Designing a minibinder against an Amycolatopsis YceI family protein

We start with a 75-residue minibinder that lays two helices against its target, a YceI family protein from Amycolatopsis.

The target sequence: MSDTELLPAPAGTGRTLRPDRCVVEPSLRFLRFPLARARFTATAGYLDVSEDPALFVELDVPSVRTYPWPLKYLIRHDARVLTFTSGEFVVEGRRVRIDGWIGDRPLVLSGELRPVDEEGIVLWAKGILPRPRRAPWYVRRVHVEIAIEFVR

The starting design: NPLEIMLDYIFTYILIDEGLKVAADPNASDEELDEYIEYFEDGIEAFVAKGLDKDKETYNRLKSTLRKLIAKRNQ

Structure prediction before any mutation:
Amino acid sequence: MSDTELLPAPAGTGRTLRPDRCVVEPSLRFLRFPLARARFTATAGYLDVSEDPALFVELDVPSVRTYPWPLKYLIRHDARVLTFTSGEFVVEGRRVRIDGWIGDRPLVLSGELRPVDEEGIVLWAKGILPRPRRAPWYVRRVHVEIAIEFVR
Amino acid sequence: NPLEIMLDYIFTYILIDEGLKVAADPNASDEELDEYIEYFEDGIEAFVAKGLDKDKETYNRLKSTLRKLIAKRNQ
């Protein structure tokens, strides 16, 4: 069963992403000045916060919307899908810290789990991507904010 | 690339103006000062790497403002 972790989790332990209730918003600022931001549509995802916590989120890259809106025509689409996969995932009450990868880049998410109802939970988290490899000096960090609803 | 240099100067002038404001702001937090210092260090490094430090007026403004930020941070 070396590949069993790729299979759906047993019923009652994991939650799947609700695509219409997801905000994944990277943003860029210079000092206190907002320069740009983007919003991705999530297509699939999985959250388990039990004994072996895991997070998986699949983003649809072509669906990206940007502010300002012309910026999306400058974004290269080397891949159609961008995936966050968790590694170390610490849960302390409703607070979480998730070490993982977005594509091949490390991303640490810190945030909270907020119950919505009996079936749903929202992951509310922030992270900072390191400076993009070929970015100019005035682009230091890509801030990422997420609000993703998972349902049983 | 002339566009790249123009953008470097635009952001450099913003950086100097903002750095002077923050260095003079009695309410500036340590976190804000640290962030500004990092931007200045990266900006100065890029300025030198591109040979723009031959513009001594702008280069000296960058260094002077960074020194003010560091001095304030160490108070």

Every structure and outcome here comes from prediction, not from measured binding.

On the binder's helix 1, Leu7, Phe11, Ile14 and Leu15 cover a hydrophobic target surface made of Phe30, Leu31, Phe33, Leu35, Trp137 and Tyr138. Helix 2 adds Tyr36 and Tyr39, and acidic binder residues pair with the target's Arg29, Arg32 and Arg140. Each round makes substitutions in the best design so far, called the parent.

1. Judge the variant with I14Y, E18Q, E38N and D42P: does predicted binding drop? Result: Yes, it drops. The binder gives up the salt bridges from Glu18 to target Arg32 and from Glu38 and Asp42 to target Arg140, while its position 14 trades target Phe33 for Leu31. Lost charge pairing may be responsible, or proline may strain helix 2; the substitutions come together, so we cannot tell.

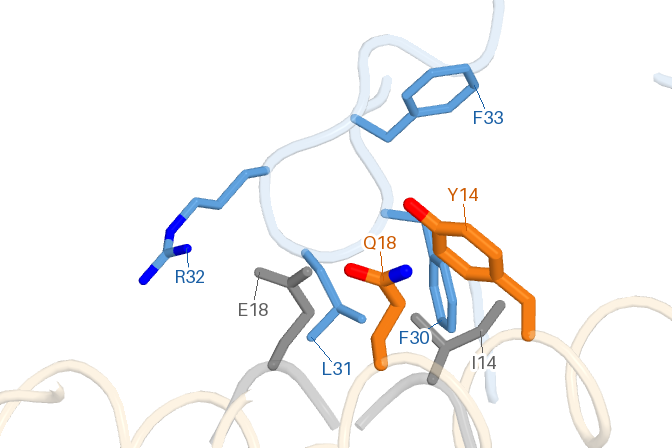
I14Y and E18Q beside target Phe30, Leu31, Arg32 and Phe33, with old side chains gray, new ones orange and target residues blue. The close-ups each come from a single predicted structure, whose polar contacts are dashed; the text counts only contacts that most of the models share.

2. Is E18I deleterious to binding? Result: No, it is predicted to be advantageous, and this variant becomes the parent. On helix 1, Glu18 lies against target Leu31 and Phe33 and pairs with Arg32, whereas isoleucine keeps only Phe33. The binder shifts: its Phe11 and Ile14 leave target Phe30, its Leu3 reaches target Tyr73 and Leu74, and its Met6 meets target Pro70. The benefit plausibly comes from covering this additional hydrophobic patch.

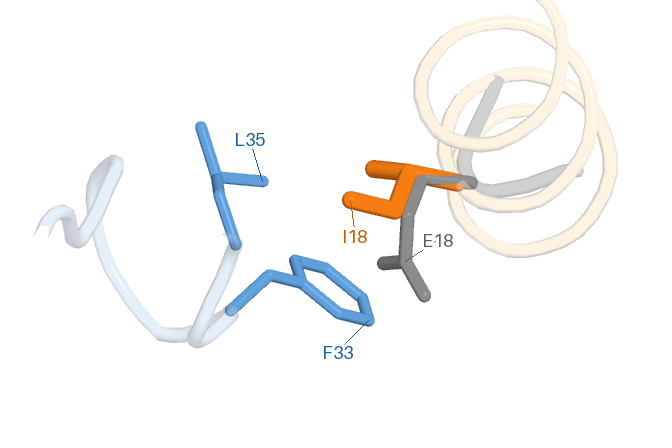
E18I with target Phe33 and Leu35, the old binder laid onto the new pose.

3. Compare the G43A variant with the parent: which is expected to bind more tightly? Result: Neither; they look equivalent, so the parent stays. Gly43 on helix 2 only grazes target Trp137, and alanine's methyl group settles against that ring. Small losses elsewhere, including binder Leu3 against target Leu74, may offset the gain.

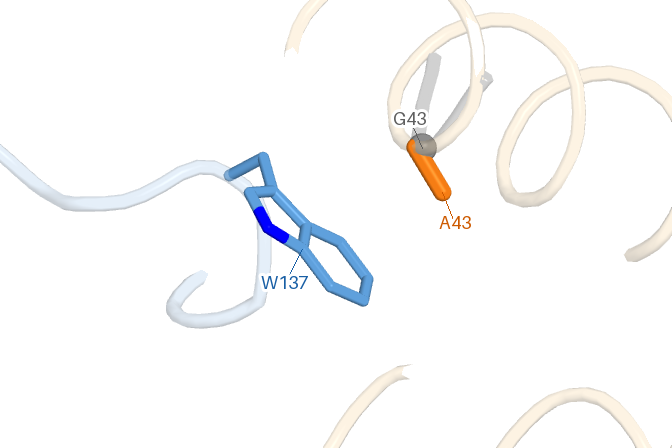
G43A beside target Trp137.

4. Rate I18M: helps, hurts, or neutral? Result: It hurts predicted binding. Methionine reaches target Leu31 as well as Phe33, but the binder moves again, recovering contacts with target Phe30 while its Leu3 and Met6 leave the target's Pro70 helix. Isoleucine's shorter, branched shape may better suit the placement that engages that helix.

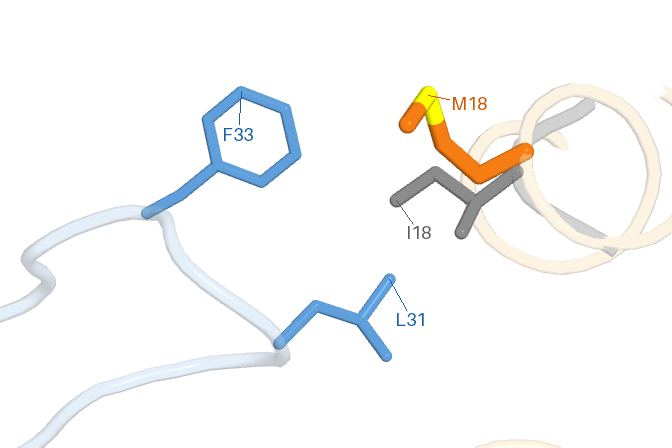
I18M with target Leu31 and Phe33, the old binder laid onto the new pose.

5. Suppose we drop the Y39N and D42F pair from the panel. Would we miss a better binder? Result: No, predicted binding declines sharply. In the parent, Tyr39 nestles among target Phe30, Leu35, Trp137, Tyr138 and Arg140, and binder Asp42 pairs with that arginine. The variant cannot be placed reliably, so we can only suspect that losing a large ring and a charge together is too costly.

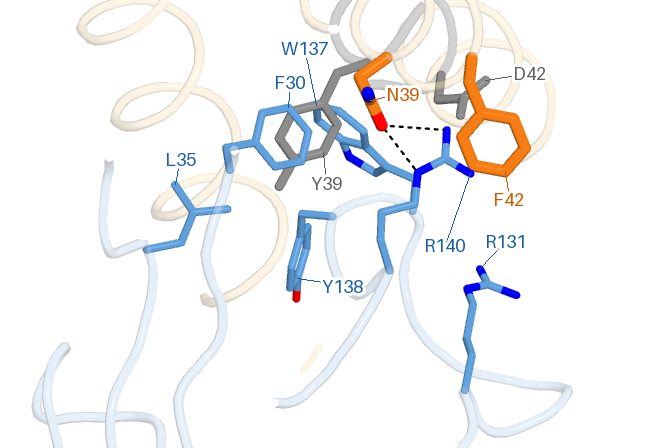
Y39N and D42F with target Phe30, Leu35, Trp137, Tyr138 and Arg140.

6. Does the variant with E38Y and G43W bind less well than the parent? Result: Yes, far less well, by prediction. Binder Glu38 hardly reaches target Arg140, and tyrosine finds no lasting partner. The new Trp43 presses on target Trp137 and Tyr138, while binder Phe11 loses the former and Leu7 the latter. The large ring seems to crowd out helix 1.

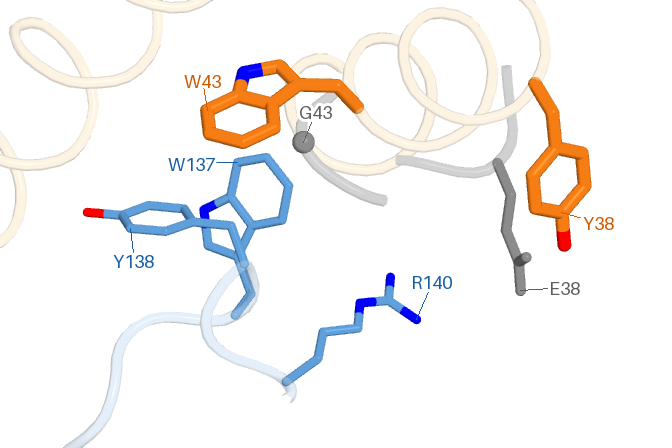
G43W and E38Y with target Trp137, Tyr138 and Arg140.

7. Judge L3I, L7M, E32K and Y36F together: does predicted binding drop? Result: Yes, steeply, and no dependable arrangement of the complex emerges. The parent's Leu3 and Leu7 rest on target Pro70 and Leu74. On helix 2, lysine puts a positive charge where Glu32 pairs with target Arg32, and phenylalanine lacks the hydroxyl that Tyr36 offers to the backbone of target Phe30. Any of these changes could contribute.

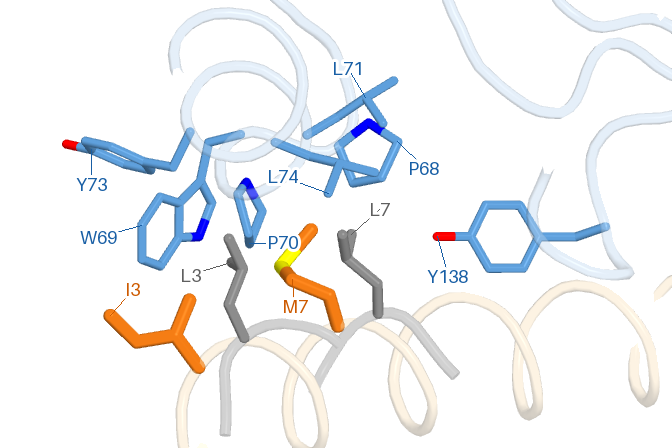
L7M and L3I with target Pro70, Leu71, Tyr73, Leu74 and Tyr138, the variant laid onto the parent's pose.

8. Is E38S deleterious to binding? Result: No, it is predicted to be neutral, and it is not kept. Where the binder's glutamate only brushes target Arg140, serine hydrogen-bonds to it. Such bonds may add little because water can satisfy the same groups.

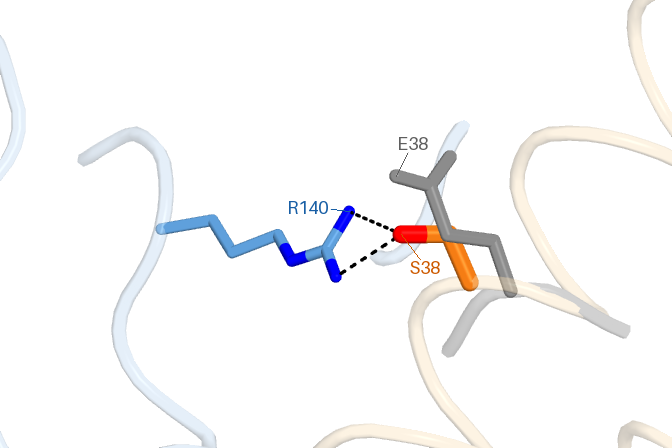
E38S beside target Arg140.

9. Compare the variant carrying I14E and E32I with the parent: which binds more tightly? Result: The parent does, as modelled. Binder Ile32 still lies on target Leu31 but cannot pair with Arg32, and binder Glu14 puts a charge at the edge of the target's Leu35 and Tyr67. Either the lost pairing or a carboxylate in nonpolar surroundings could be the cost.

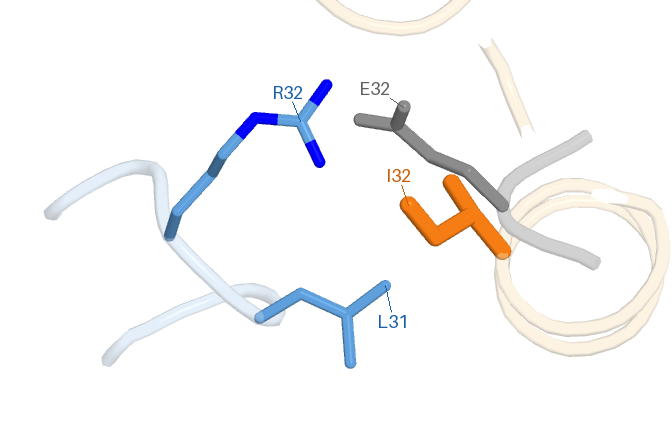
E32I with target Leu31 and Arg32.

10. Rate E32Y: helps, hurts, or neutral? Result: Neutral in the prediction, so the parent stands. The binder again loses Glu32's salt bridge to target Arg32, but tyrosine covers target Phe30 as well as Leu31. That bridge therefore looks replaceable, at least when new packing comes in exchange.

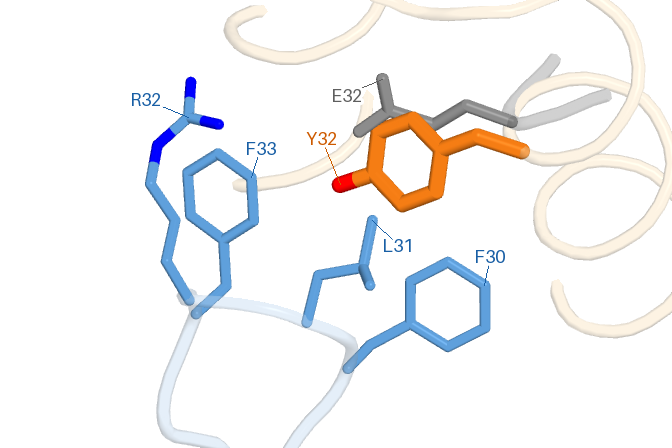
E32Y with target Phe30, Leu31, Arg32 and Phe33.

11. If we leave A46V off the panel, do we miss a better binder? Result: No, it is expected to bind about the same, and alanine stays. Both side chains lean on target Trp137 from helix 2, and valine's extra bulk finds no new partner.

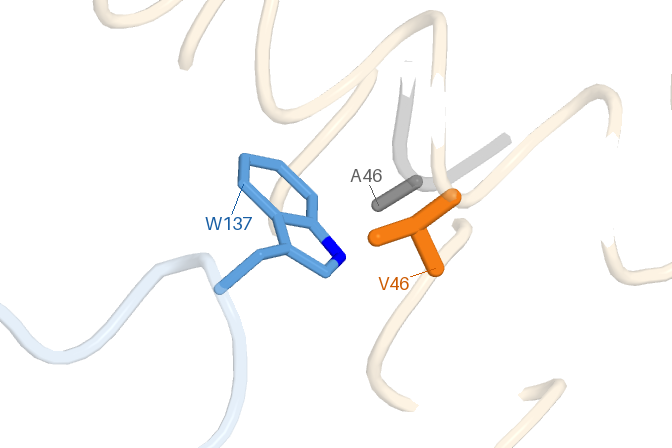
A46V beside target Trp137.

12. Does the variant with L3I, I10M, I18V and Y36D bind less well than the parent? Result: Yes, its computed binding is weaker. Binder Asp36 gains a salt bridge to target Arg32 at the price of tyrosine's packing and backbone hydrogen bond, and binder Val18 adds target Leu31. The binder also slides, and its positions 3, 6, 7 and 10 all leave target Pro70. As in round 4, retreat from this patch accompanies the decline, though no single substitution can be blamed.

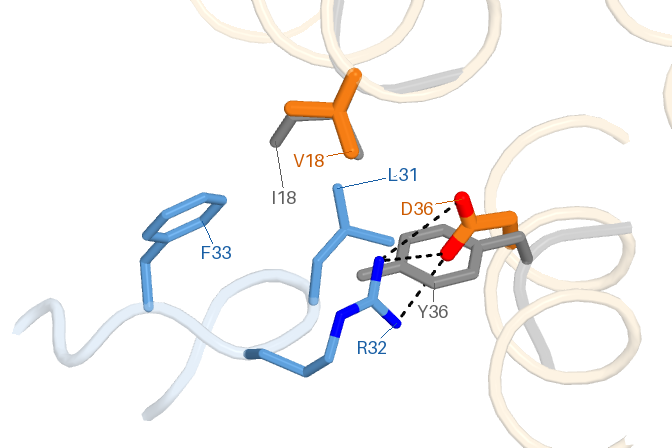
Y36D and I18V with target Leu31, Arg32 and Phe33, the old binder laid onto the new pose.

13. Judge the G43F variant: does predicted binding drop? Result: Yes, by a wide margin. Unlike glycine, phenylalanine lies against target Trp137 and Tyr138, and binder Phe11 and Leu7 lose their respective holds on those rings. This reproduces round 6 with a lone substitution, strengthening the inference that bulk here displaces more valuable packing.

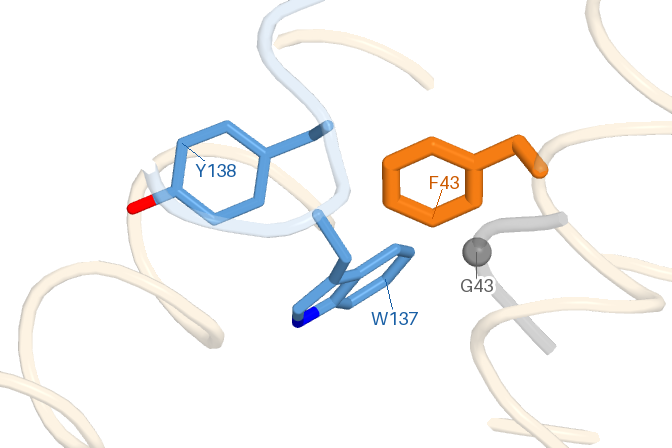
G43F with target Trp137 and Tyr138.

14. Is the pairing of L3V and Y39I deleterious to binding? Result: No, it is predicted to be advantageous, and both pass into the new parent. Binder Val3 keeps target Tyr73 but releases Pro70 and Leu74. Binder Ile39 keeps target Phe30 and Arg140, giving up tyrosine's other packing and its hydrogen bond to the target's Tyr138 backbone. The benefit may arise elsewhere: binder Met6 now meets target Trp69, binder Leu15 meets target Phe30, and binder Glu38 pairs with target Arg140. Perhaps smaller side chains let their neighbors settle.

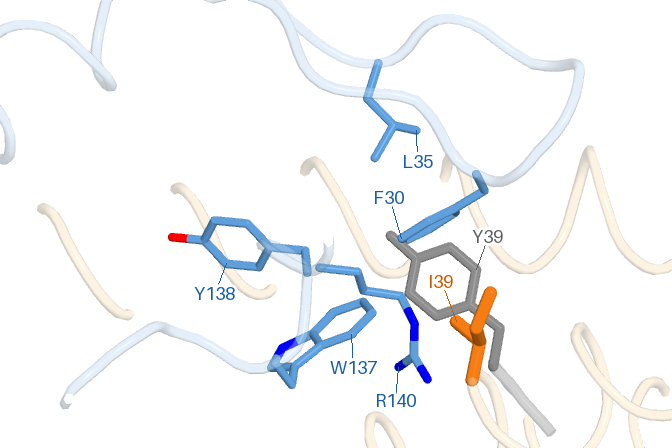
Y39I with target Phe30, Leu35, Trp137, Tyr138 and Arg140.

15. Compare the F11Y variant with the parent: which binds more tightly? Result: The parent does, by a large predicted margin. Binder Phe11 sits among target Leu35, Ala36, Pro68, Trp137 and Tyr138. Tyrosine gains a hydrogen bond to the target's Leu35 backbone but loses Ala36, and binder Ile10 comes off target Pro68. This nonpolar pocket appears to accommodate a hydroxyl poorly, even one with a partner.

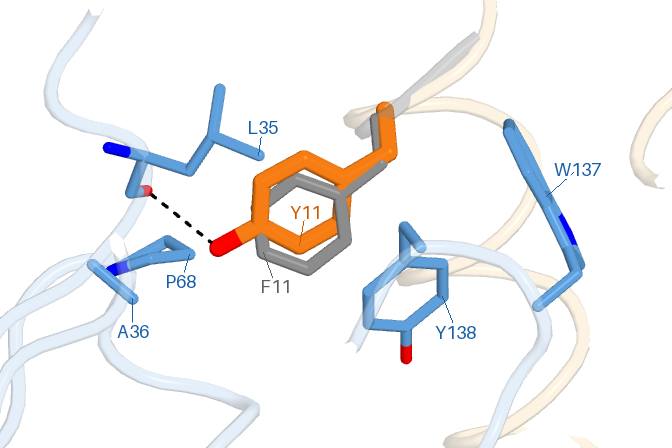
F11Y among target Leu35, Ala36, Pro68, Trp137 and Tyr138.

16. Rate I14V: helps, hurts, or neutral? Result: Neutral for predicted binding, and isoleucine stays. Either side chain merely skims target Leu35 from helix 1, so trimming a carbon probably removes little of use.

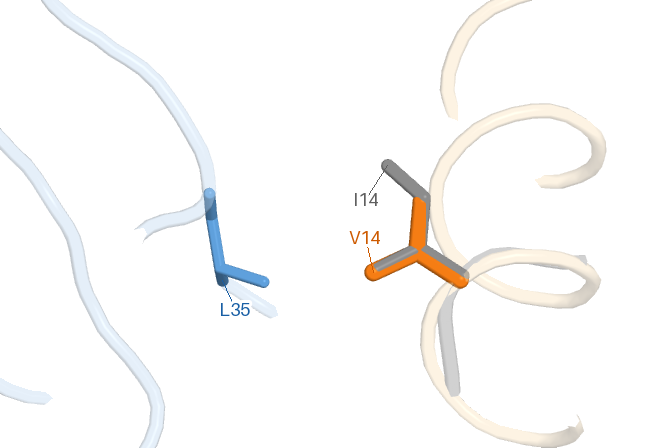
I14V beside target Leu35.

17. Suppose we set aside the variant with T12I and V22I. Would we miss a better binder? Result: No, predicted binding declines. Binder Ile12 makes fuller contact with target Trp137 than threonine does, and binder Ile22 rests on target Phe33 just as valine does. These local contacts do not explain the decline, though binder Tyr36 does lose its hydrogen bond to the backbone of target Phe30.

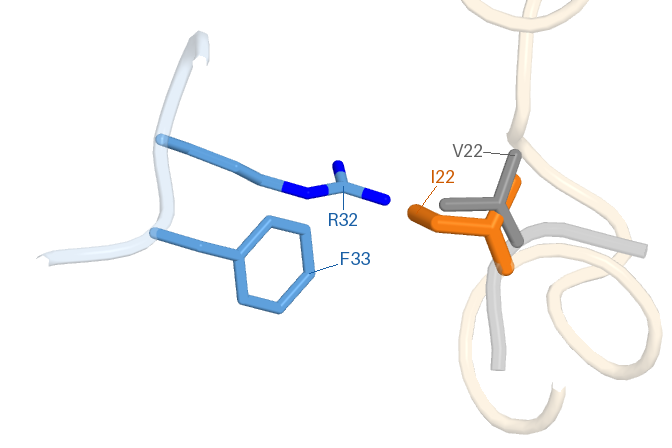
V22I with target Arg32 and Phe33.

18. Does the variant with V3I, T12I, V22I and G43A bind less well than the parent? Result: No, it is predicted to bind better, and all four substitutions are carried forward. Binder Ile3 spans target Pro70, Tyr73 and Leu74, where valine reaches only Tyr73. The binder's Ile12 and Ala43 close in on target Trp137, and its Ile22 stays on target Phe33. Recall that T12I with V22I is unfavorable in round 17, and G43A neutral in round 3. The difference may lie in Ile3, in Ala43 within its new setting, or in the combination.

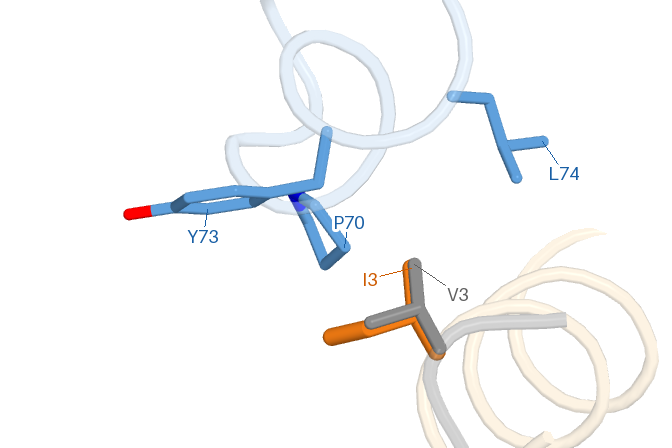
V3I with target Pro70, Tyr73 and Leu74.

19. Judge the variant with L7Y and I10E: does predicted binding drop? Result: Yes, it falls a long way. Binder Tyr7 keeps leucine's partners and adds target Pro68, but binder Glu10 abandons isoleucine's seat on target Pro68 and Pro70. The binder's Ile3, Met6 and Phe11 also lose some packing. A bulkier ring, a charge facing prolines, or both may disturb the fit.

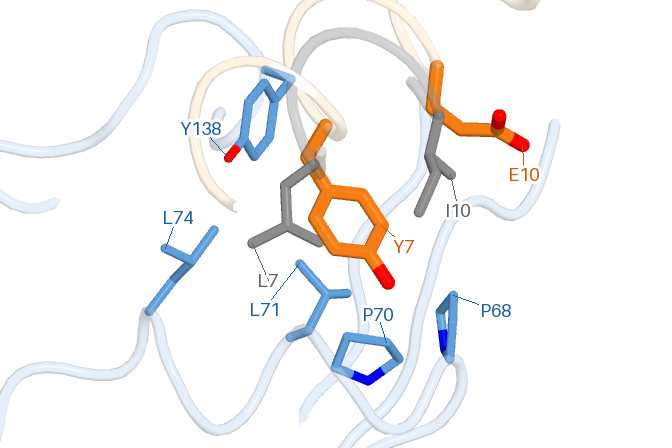
L7Y and I10E with target Pro68, Pro70, Leu71, Leu74 and Tyr138.

The best design overall comes from round 18. It differs from the start by L3I, T12I, E18I, V22I, Y39I and G43A, and is predicted to bind far better, with a confidently modelled interface.

Its sequence: NPIEIMLDYIFIYILIDIGLKIAADPNASDEELDEYIEIFEDAIEAFVAKGLDKDKETYNRLKSTLRKLIAKRNQ

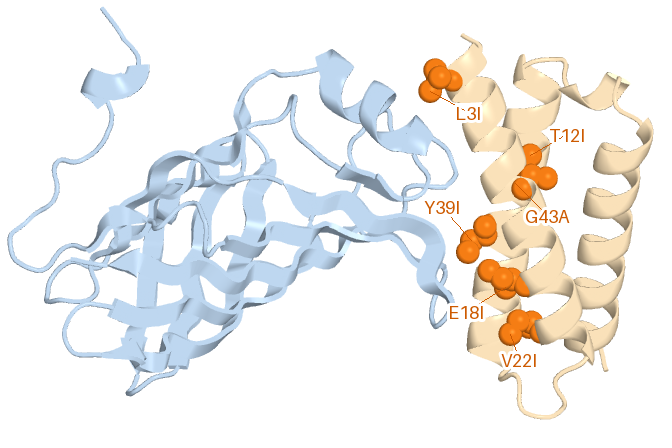
The whole final complex, with the target pale blue, the binder pale orange and side chains that differ from the start as orange spheres.

So what does this target want from a binder? The predictions favor a long hydrophobic face on helix 1, running from the target's Pro70 helix to its Phe33. At one end, binder Ile3, Met6, Leu7 and Ile10 cover the target surface from Pro68 to Leu74. In the middle, binder position 11 favors phenylalanine, without a hydroxyl, and binder Leu15 bridges target Phe30 and Trp137. At the other end, isoleucine at binder position 18 outperforms glutamate and methionine, apparently by setting how the whole binder sits.

On helix 2, the favored design has Tyr36 hydrogen-bonded to the backbone of target Phe30, a compact hydrophobic residue at 39, and small residues at 43 and 46 against target Trp137, to which binder Asp8 also hydrogen-bonds. Acidic groups flank this core, with binder Asp25 and Glu32 facing target Arg32, and binder Glu38 and Asp42 facing target Arg140. Binder positions 14, 32, 38 and 46 each tolerate a substitution in the parent where it is tried.

The predictions argue most directly against a large aromatic at binder position 43 and tyrosine at 11. With less certainty, because these come in combinations, they also disfavor glutamate at 10 or 14, lysine at 32, and replacing Tyr36 or Asp42. Above all, they discourage buying a local contact at the expense of helix 1's packing on the target's Pro70 helix, Trp137 and Tyr138.